# Designing a minibinder for a DUF1579 domain-containing protein

Target sequence: MRTAIRTFTLPSLLSKTFAAAFMIPFNLSLAAQQPVSNSVDMQHEAMRKLSFLAGHWSGPVTIVRGPGEALHLTQTENVEYKLDGLVLLIEGKSTSADGKVLFSALATIAYDDASHTYRFRAYNDGHYLDTELSVPVSGFSWSFTAGPAHIVNTMHLTSKGEWQEVTEATVGSNPPHRSVDMQLQHQP

Starting binder sequence: MDEADELFEKAYNYIQNPEGLEKAAEAFEKLKEILDKNPEKYKDWSFVLFYFLIIYSEYFKELAKK

All structures here are modelled, and every effect on binding is a computed judgment of the predicted interface, not a measurement.

## Helix 1 and the polar contacts of helix 3

What does D5Y, near the start of the binder's first helix, do to predicted binding?

Result: Predicted affinity is essentially unchanged. D5 rests against target P148, and tyrosine extends that contact to G147. Elsewhere, binder S46 loses its hydrogen bond to target H127, and binder E58 its salt bridge to target R65. The starting design remains the running best.

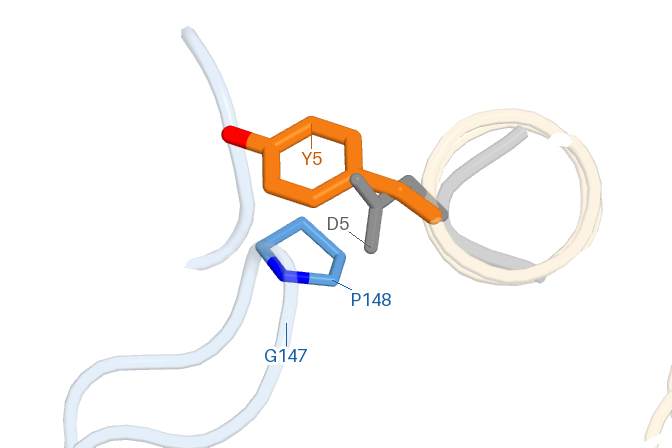
D5Y beside target G147 and P148, with the old side chain gray, the new one orange and target residues blue. The close-ups each come from a single predicted structure, whose polar contacts are dashed; a bond that most other predictions lack is treated as absent in the text.

How does F50N, in the binder's third helix, fare?

Result: The substitution is computed to be favorable. F50 lies against target N124 and H127. Asparagine keeps the H127 contact and hydrogen-bonds to N124, suggesting that this polar patch suits an amide better than a hydrophobic ring. Although binder E58 loses its salt bridge, this variant becomes the running best.

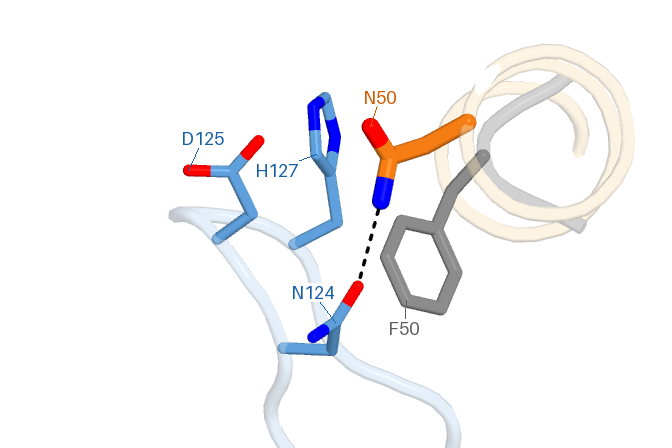
F50N with target N124, D125 and H127.

What happens when E58D shortens an acidic side chain in helix 3?

Result: Predicted affinity is much higher. In the running best, E58 touches target R65 without a salt bridge, whereas D58 forms one. The shorter side chain may hold its carboxylate in a better position. Binder F47 also gains contact with target Y123 and N124, and binder N50 hydrogen-bonds to target D125. E58D is carried forward.

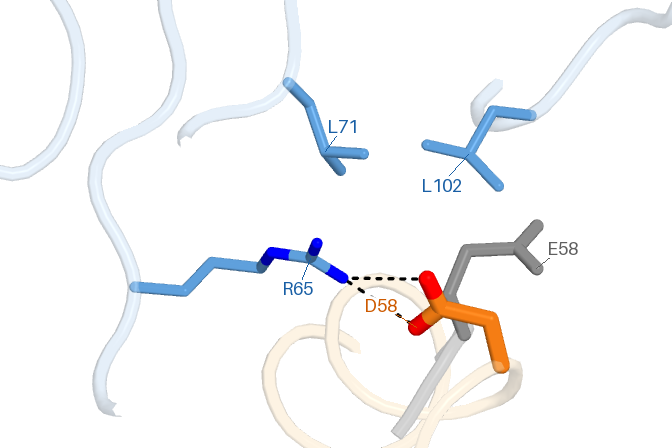
E58D with target R65, L71 and L102.

## Rings facing the target's loops and strands

How does the binder respond to D5H+Y56F, in helices 1 and 3?

Result: The pair is computed to be strongly unfavorable. H5 adds target G147 to the P148 contact. F56 still lies against target R65, but lacks the hydroxyl of Y56, and the hydrogen bond to the target's G66 backbone disappears. Binder F47 also loses target A122 and Y123. Neither substitution can be blamed alone, and both are dropped.

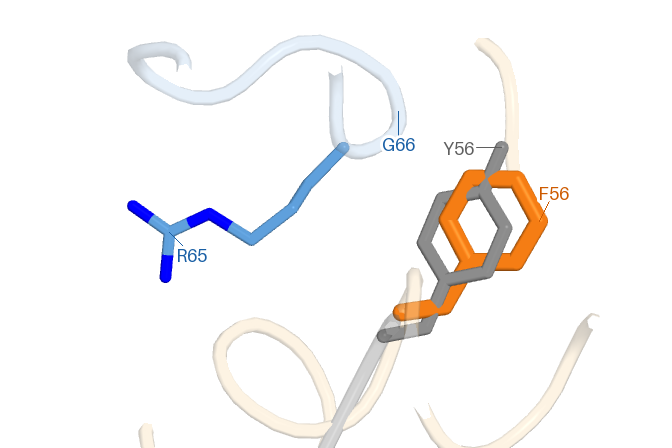
Y56F near target R65 and G66, with the old binder laid onto the new pose.

What does adding a hydroxyl in helix 3 with F52Y do?

Result: Predicted affinity is much lower. F52 has no steady target contact in the running best, while Y52 reaches target I151, A169, V171 and H177. Meanwhile, binder N50 loses its bond to target D125, and binder Y51 and I54 lose target F103 and L102, respectively. In this setting, the new contacts may come at the expense of more useful ones. The running best stands.

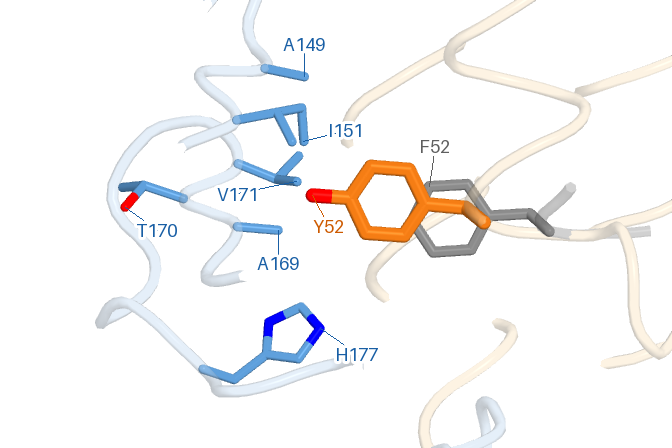
F52Y with target residues including I151, A169, V171 and H177.

What comes of D5Y+A25K, in helices 1 and 2?

Result: This variant is computed to be favorable and becomes the running best. Y5 again covers target G147 and P148, while neither A25 nor K25 steadily touches the target. Binder Y56 and Y59 lose hydrogen bonds to the target backbone at G66 and P67, so those bonds appear dispensable here. The contacts do not readily explain the gain. D5Y alone was neutral in the starting design, but that different background prevents crediting A25K.

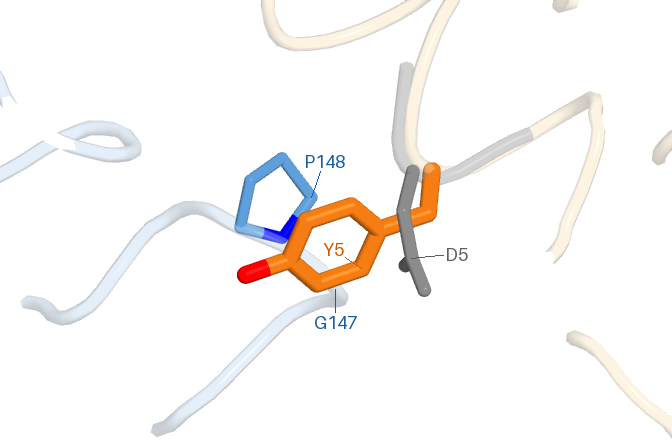
D5Y with target G147 and P148.

How does W45I+Y51W, which moves a tryptophan along helix 3, perform?

Result: Predicted affinity falls sharply, and the pair is discarded. W45 spans target A146, G147 and P148, but I45 only grazes A146. W51 keeps the contact Y51 has with target F103 and adds R65. The binder shifts, and its E9 loses a hydrogen bond to the target's S173 backbone. Removing the broad ring at position 45 is a plausible cause, though it is not tested alone.

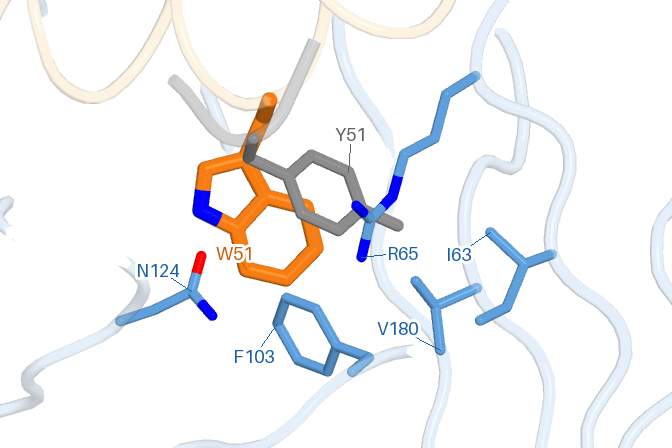
Y51W with target residues including I63, R65 and F103.

What is the effect of N17Q+Y56L, in a binder loop and helix 3?

Result: The computed effect is strongly unfavorable. N17 brushes target P67 and Y56 lies against target R65, while neither replacement holds a steady contact. Binder P18 also loses target P67. Together, the substitutions seem to loosen the hold on this target loop, perhaps because leucine offers arginine no flat ring to lie against. Neither is kept.

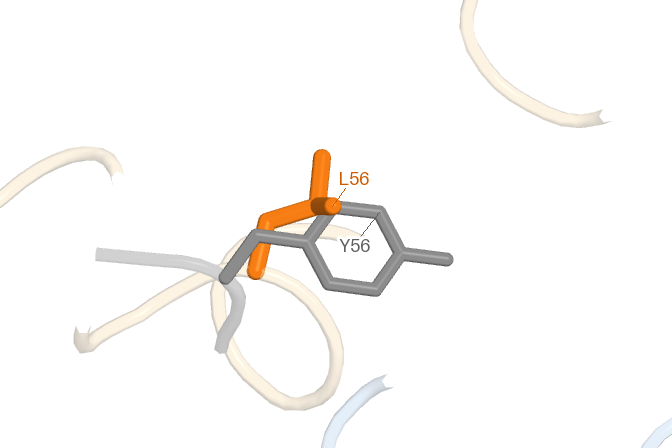
Y56L, with the old binder laid onto the new pose and no target residue close enough to draw.

Does Y5F+L21N, in helices 1 and 2, raise or lower predicted affinity?

Result: Predicted affinity is far lower, so the running best stays. F5 touches the same target residues as Y5, G147 and P148, while N21 gives up the faint contact of L21 with target P67. The pose shifts, and binder F47, N50 and Y51 lose target N124, D125 and F103, respectively. Replacing leucine with a polar residue may disturb the binder's own helix packing, but the effects of the two substitutions cannot be separated.

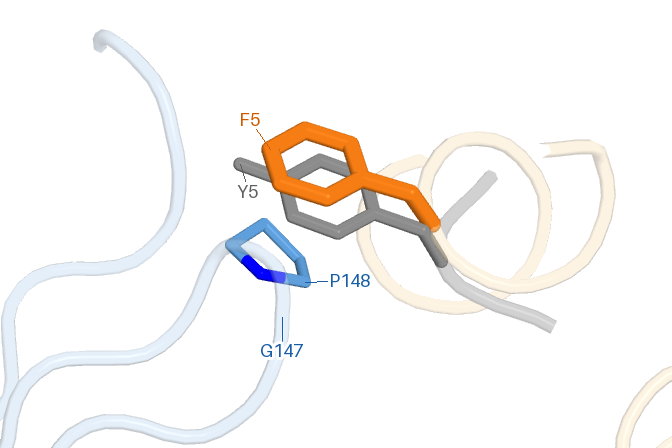
Y5F with target G147 and P148.

## The hydrophobic face of the binder

What follows from Y12W+I15N+F52V+Y56H?

Result: The combination is computed to be highly unfavorable. W12 keeps target V171 but trades N174 for H177, and N15, like I15, only skims target G66 and P67. V52 meets target I151, where F52 grazed V171. H56 exchanges the R65 contact for one with target S179 and hydrogen bonds to the target backbone at V64 and G66. These gains apparently fail to offset losses elsewhere, where binder F47 leaves target Y123 and N124, and binder N50 loses target D125. The variant is set aside.

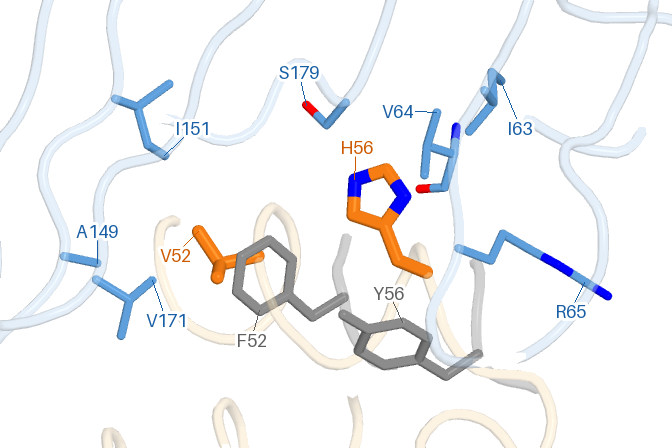
Y56H and F52V with target residues including V64, R65, I151 and S179.

How does L21M+I54F, in helices 2 and 3, compare with the running best?

Result: Its predicted affinity is much lower. M21 loses the light touch of L21 on target P67. F54 keeps the contacts of I54 with target L102 and F103 and adds I63. However, binder I55 loses that same I63, binder W45 loses target P148, and the bond from binder N50 to target D125 breaks. The larger ring may displace its neighbors, though L21M could also contribute. Both substitutions are dropped.

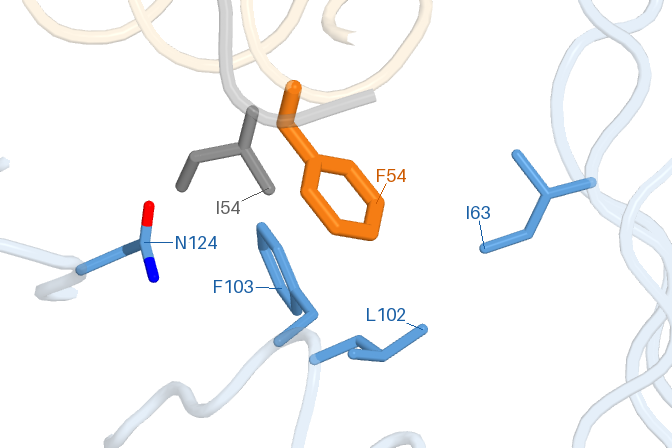
I54F with target I63, L102, F103 and N124.

What does F47I alone do in helix 3?

Result: It is computed to be very unfavorable and is not kept. F47 reaches across target A122, Y123, N124, H127, Y128 and L129. Isoleucine retains only Y128 and L129 from that set, while adding F144. Binder S46, N50 and Y51 lose contacts too. Hydrophobicity alone seems insufficient here: the reach and flat shape of the ring probably help seat this part of the helix.

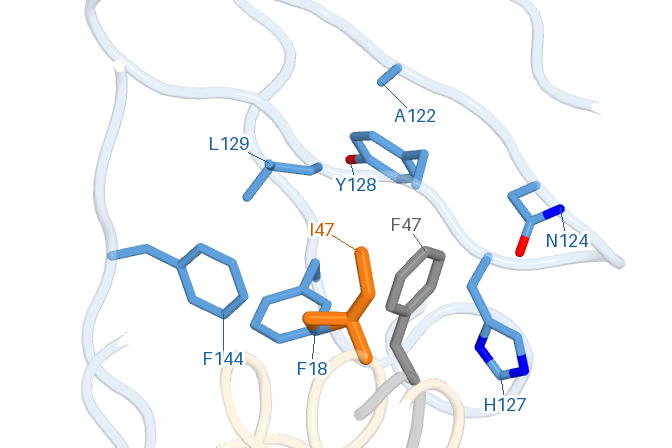
F47I with target residues including A122, N124, H127, Y128, L129 and F144.

What happens with F8H+Y12F+N17E+F52L?

Result: Predicted affinity drops steeply, and the binder cannot be placed on the target with confidence. In the running best, F8 lies against target P148 and A149, and Y12 against target V171 and N174. N17 and F52 lightly touch target P67 and V171, respectively. Altering both helix 1 rings may remove useful support, but without a reliable pose the new contacts cannot be judged. The running best is unchanged.

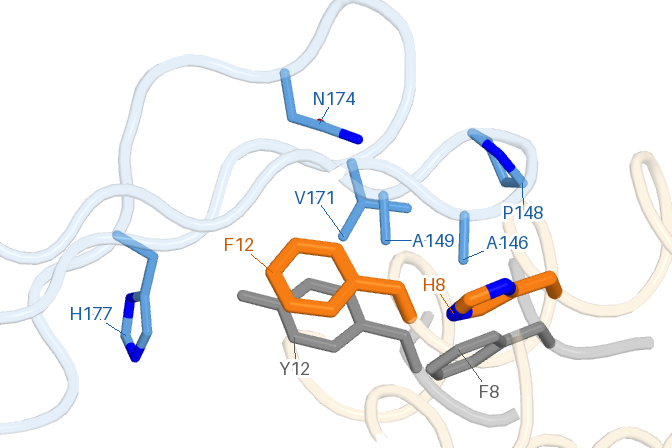
Y12F and F8H with target residues including P148, A149, V171 and N174.

## Along helix 3

How does K43R+L49F+Y51W+F52Y fare?

Result: Predicted affinity is higher, making this the running best. R43 lies against target Y128, where K43 had no steady contact. Position 49 holds no steady target contact before or after. W51 extends the F103 contact of Y51 to target I63 and V180, a hydrophobic patch that plausibly suits the larger ring. Y52 lightly touches target A149, I151 and A169, along with the V171 that F52 grazed.

No single substitution can take the credit. F52Y alone and Y51W with W45I were both computed to be strongly unfavorable, so their value seems to depend on the surrounding sequence.

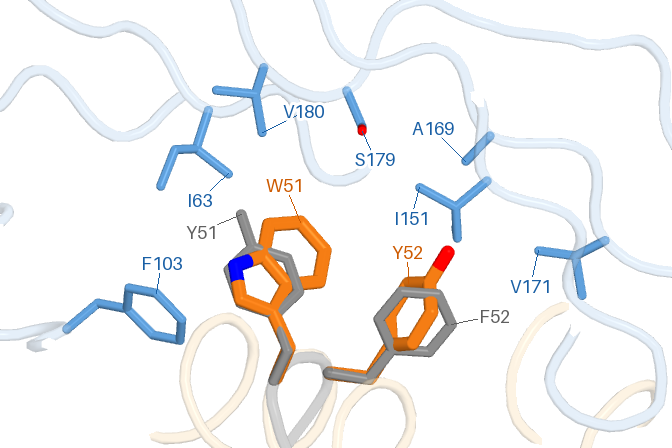
Y51W and F52Y with target residues including I63, F103, I151, V171 and V180.

What does F60I, late in helix 3, do?

Result: The substitution is computed to be unfavorable and is dropped. Neither side chain steadily touches the target. Even so, binder D58 loses its salt bridge to target R65, and binder I55 loses both target I63 and its backbone hydrogen bond to R65. The effect is probably indirect, perhaps through the binder's internal packing.

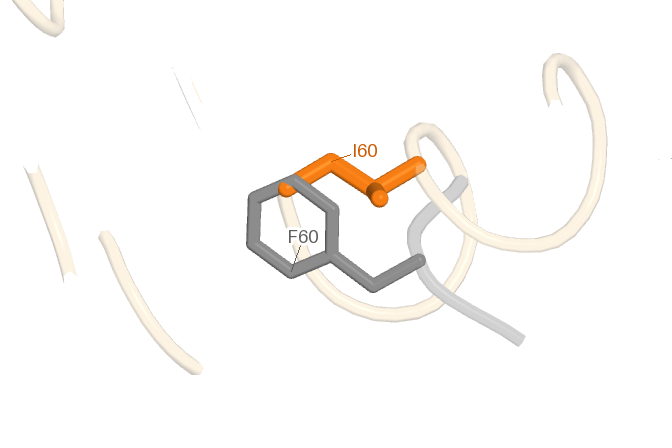
F60I, with no target residue close enough to draw.

## What this target wants from a binder

The overall best design carries D5Y+A25K+K43R+L49F+F50N+Y51W+F52Y+E58D. Its interface is confidently modelled, and its predicted affinity is much higher than that of the starting design.

Final binder sequence: MDEAYELFEKAYNYIQNPEGLEKAKEAFEKLKEILDKNPEKYRDWSFVFNWYLIIYSDYFKELAKK

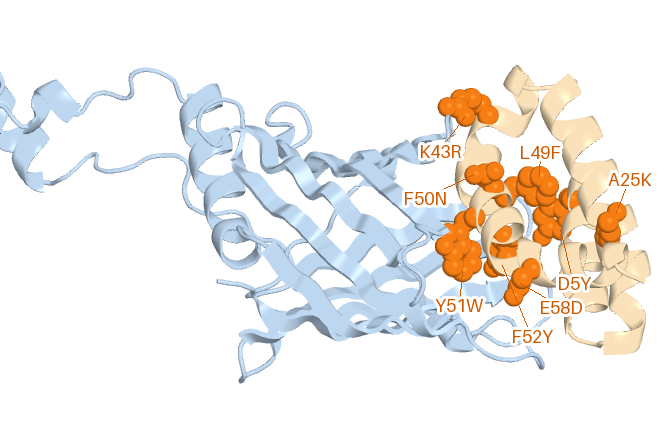
The final complex, with the target pale blue, the binder pale orange and side chains that differ from the start shown as orange spheres.

Binder helix 3 carries most of the interface. The predictions favor an aromatic ring at 47 against the target's A122 to L129 stretch, asparagine at 50 for target N124 and D125, and a short acid at 58 for target R65. Single substitutions support each of these choices.

With less direct evidence, they favor binder W45 over target A146 to P148, aliphatic side chains at 54 and 55 against target L102, F103 and I63, and binder Y56 beside target R65. Binder R43, F49, W51 and Y52 are supported only as a group. In helix 1, the favored design lays Y5, F8 and Y12 along the target's loops around P148 and N174.

The predictions argue against swapping the binder's rings at 47 or 60 for isoleucine, and suggest caution in replacing L21, W45 or Y56. Above all, they disfavor gaining contacts at one position while pulling binder F47, N50 or D58 away from their target partners.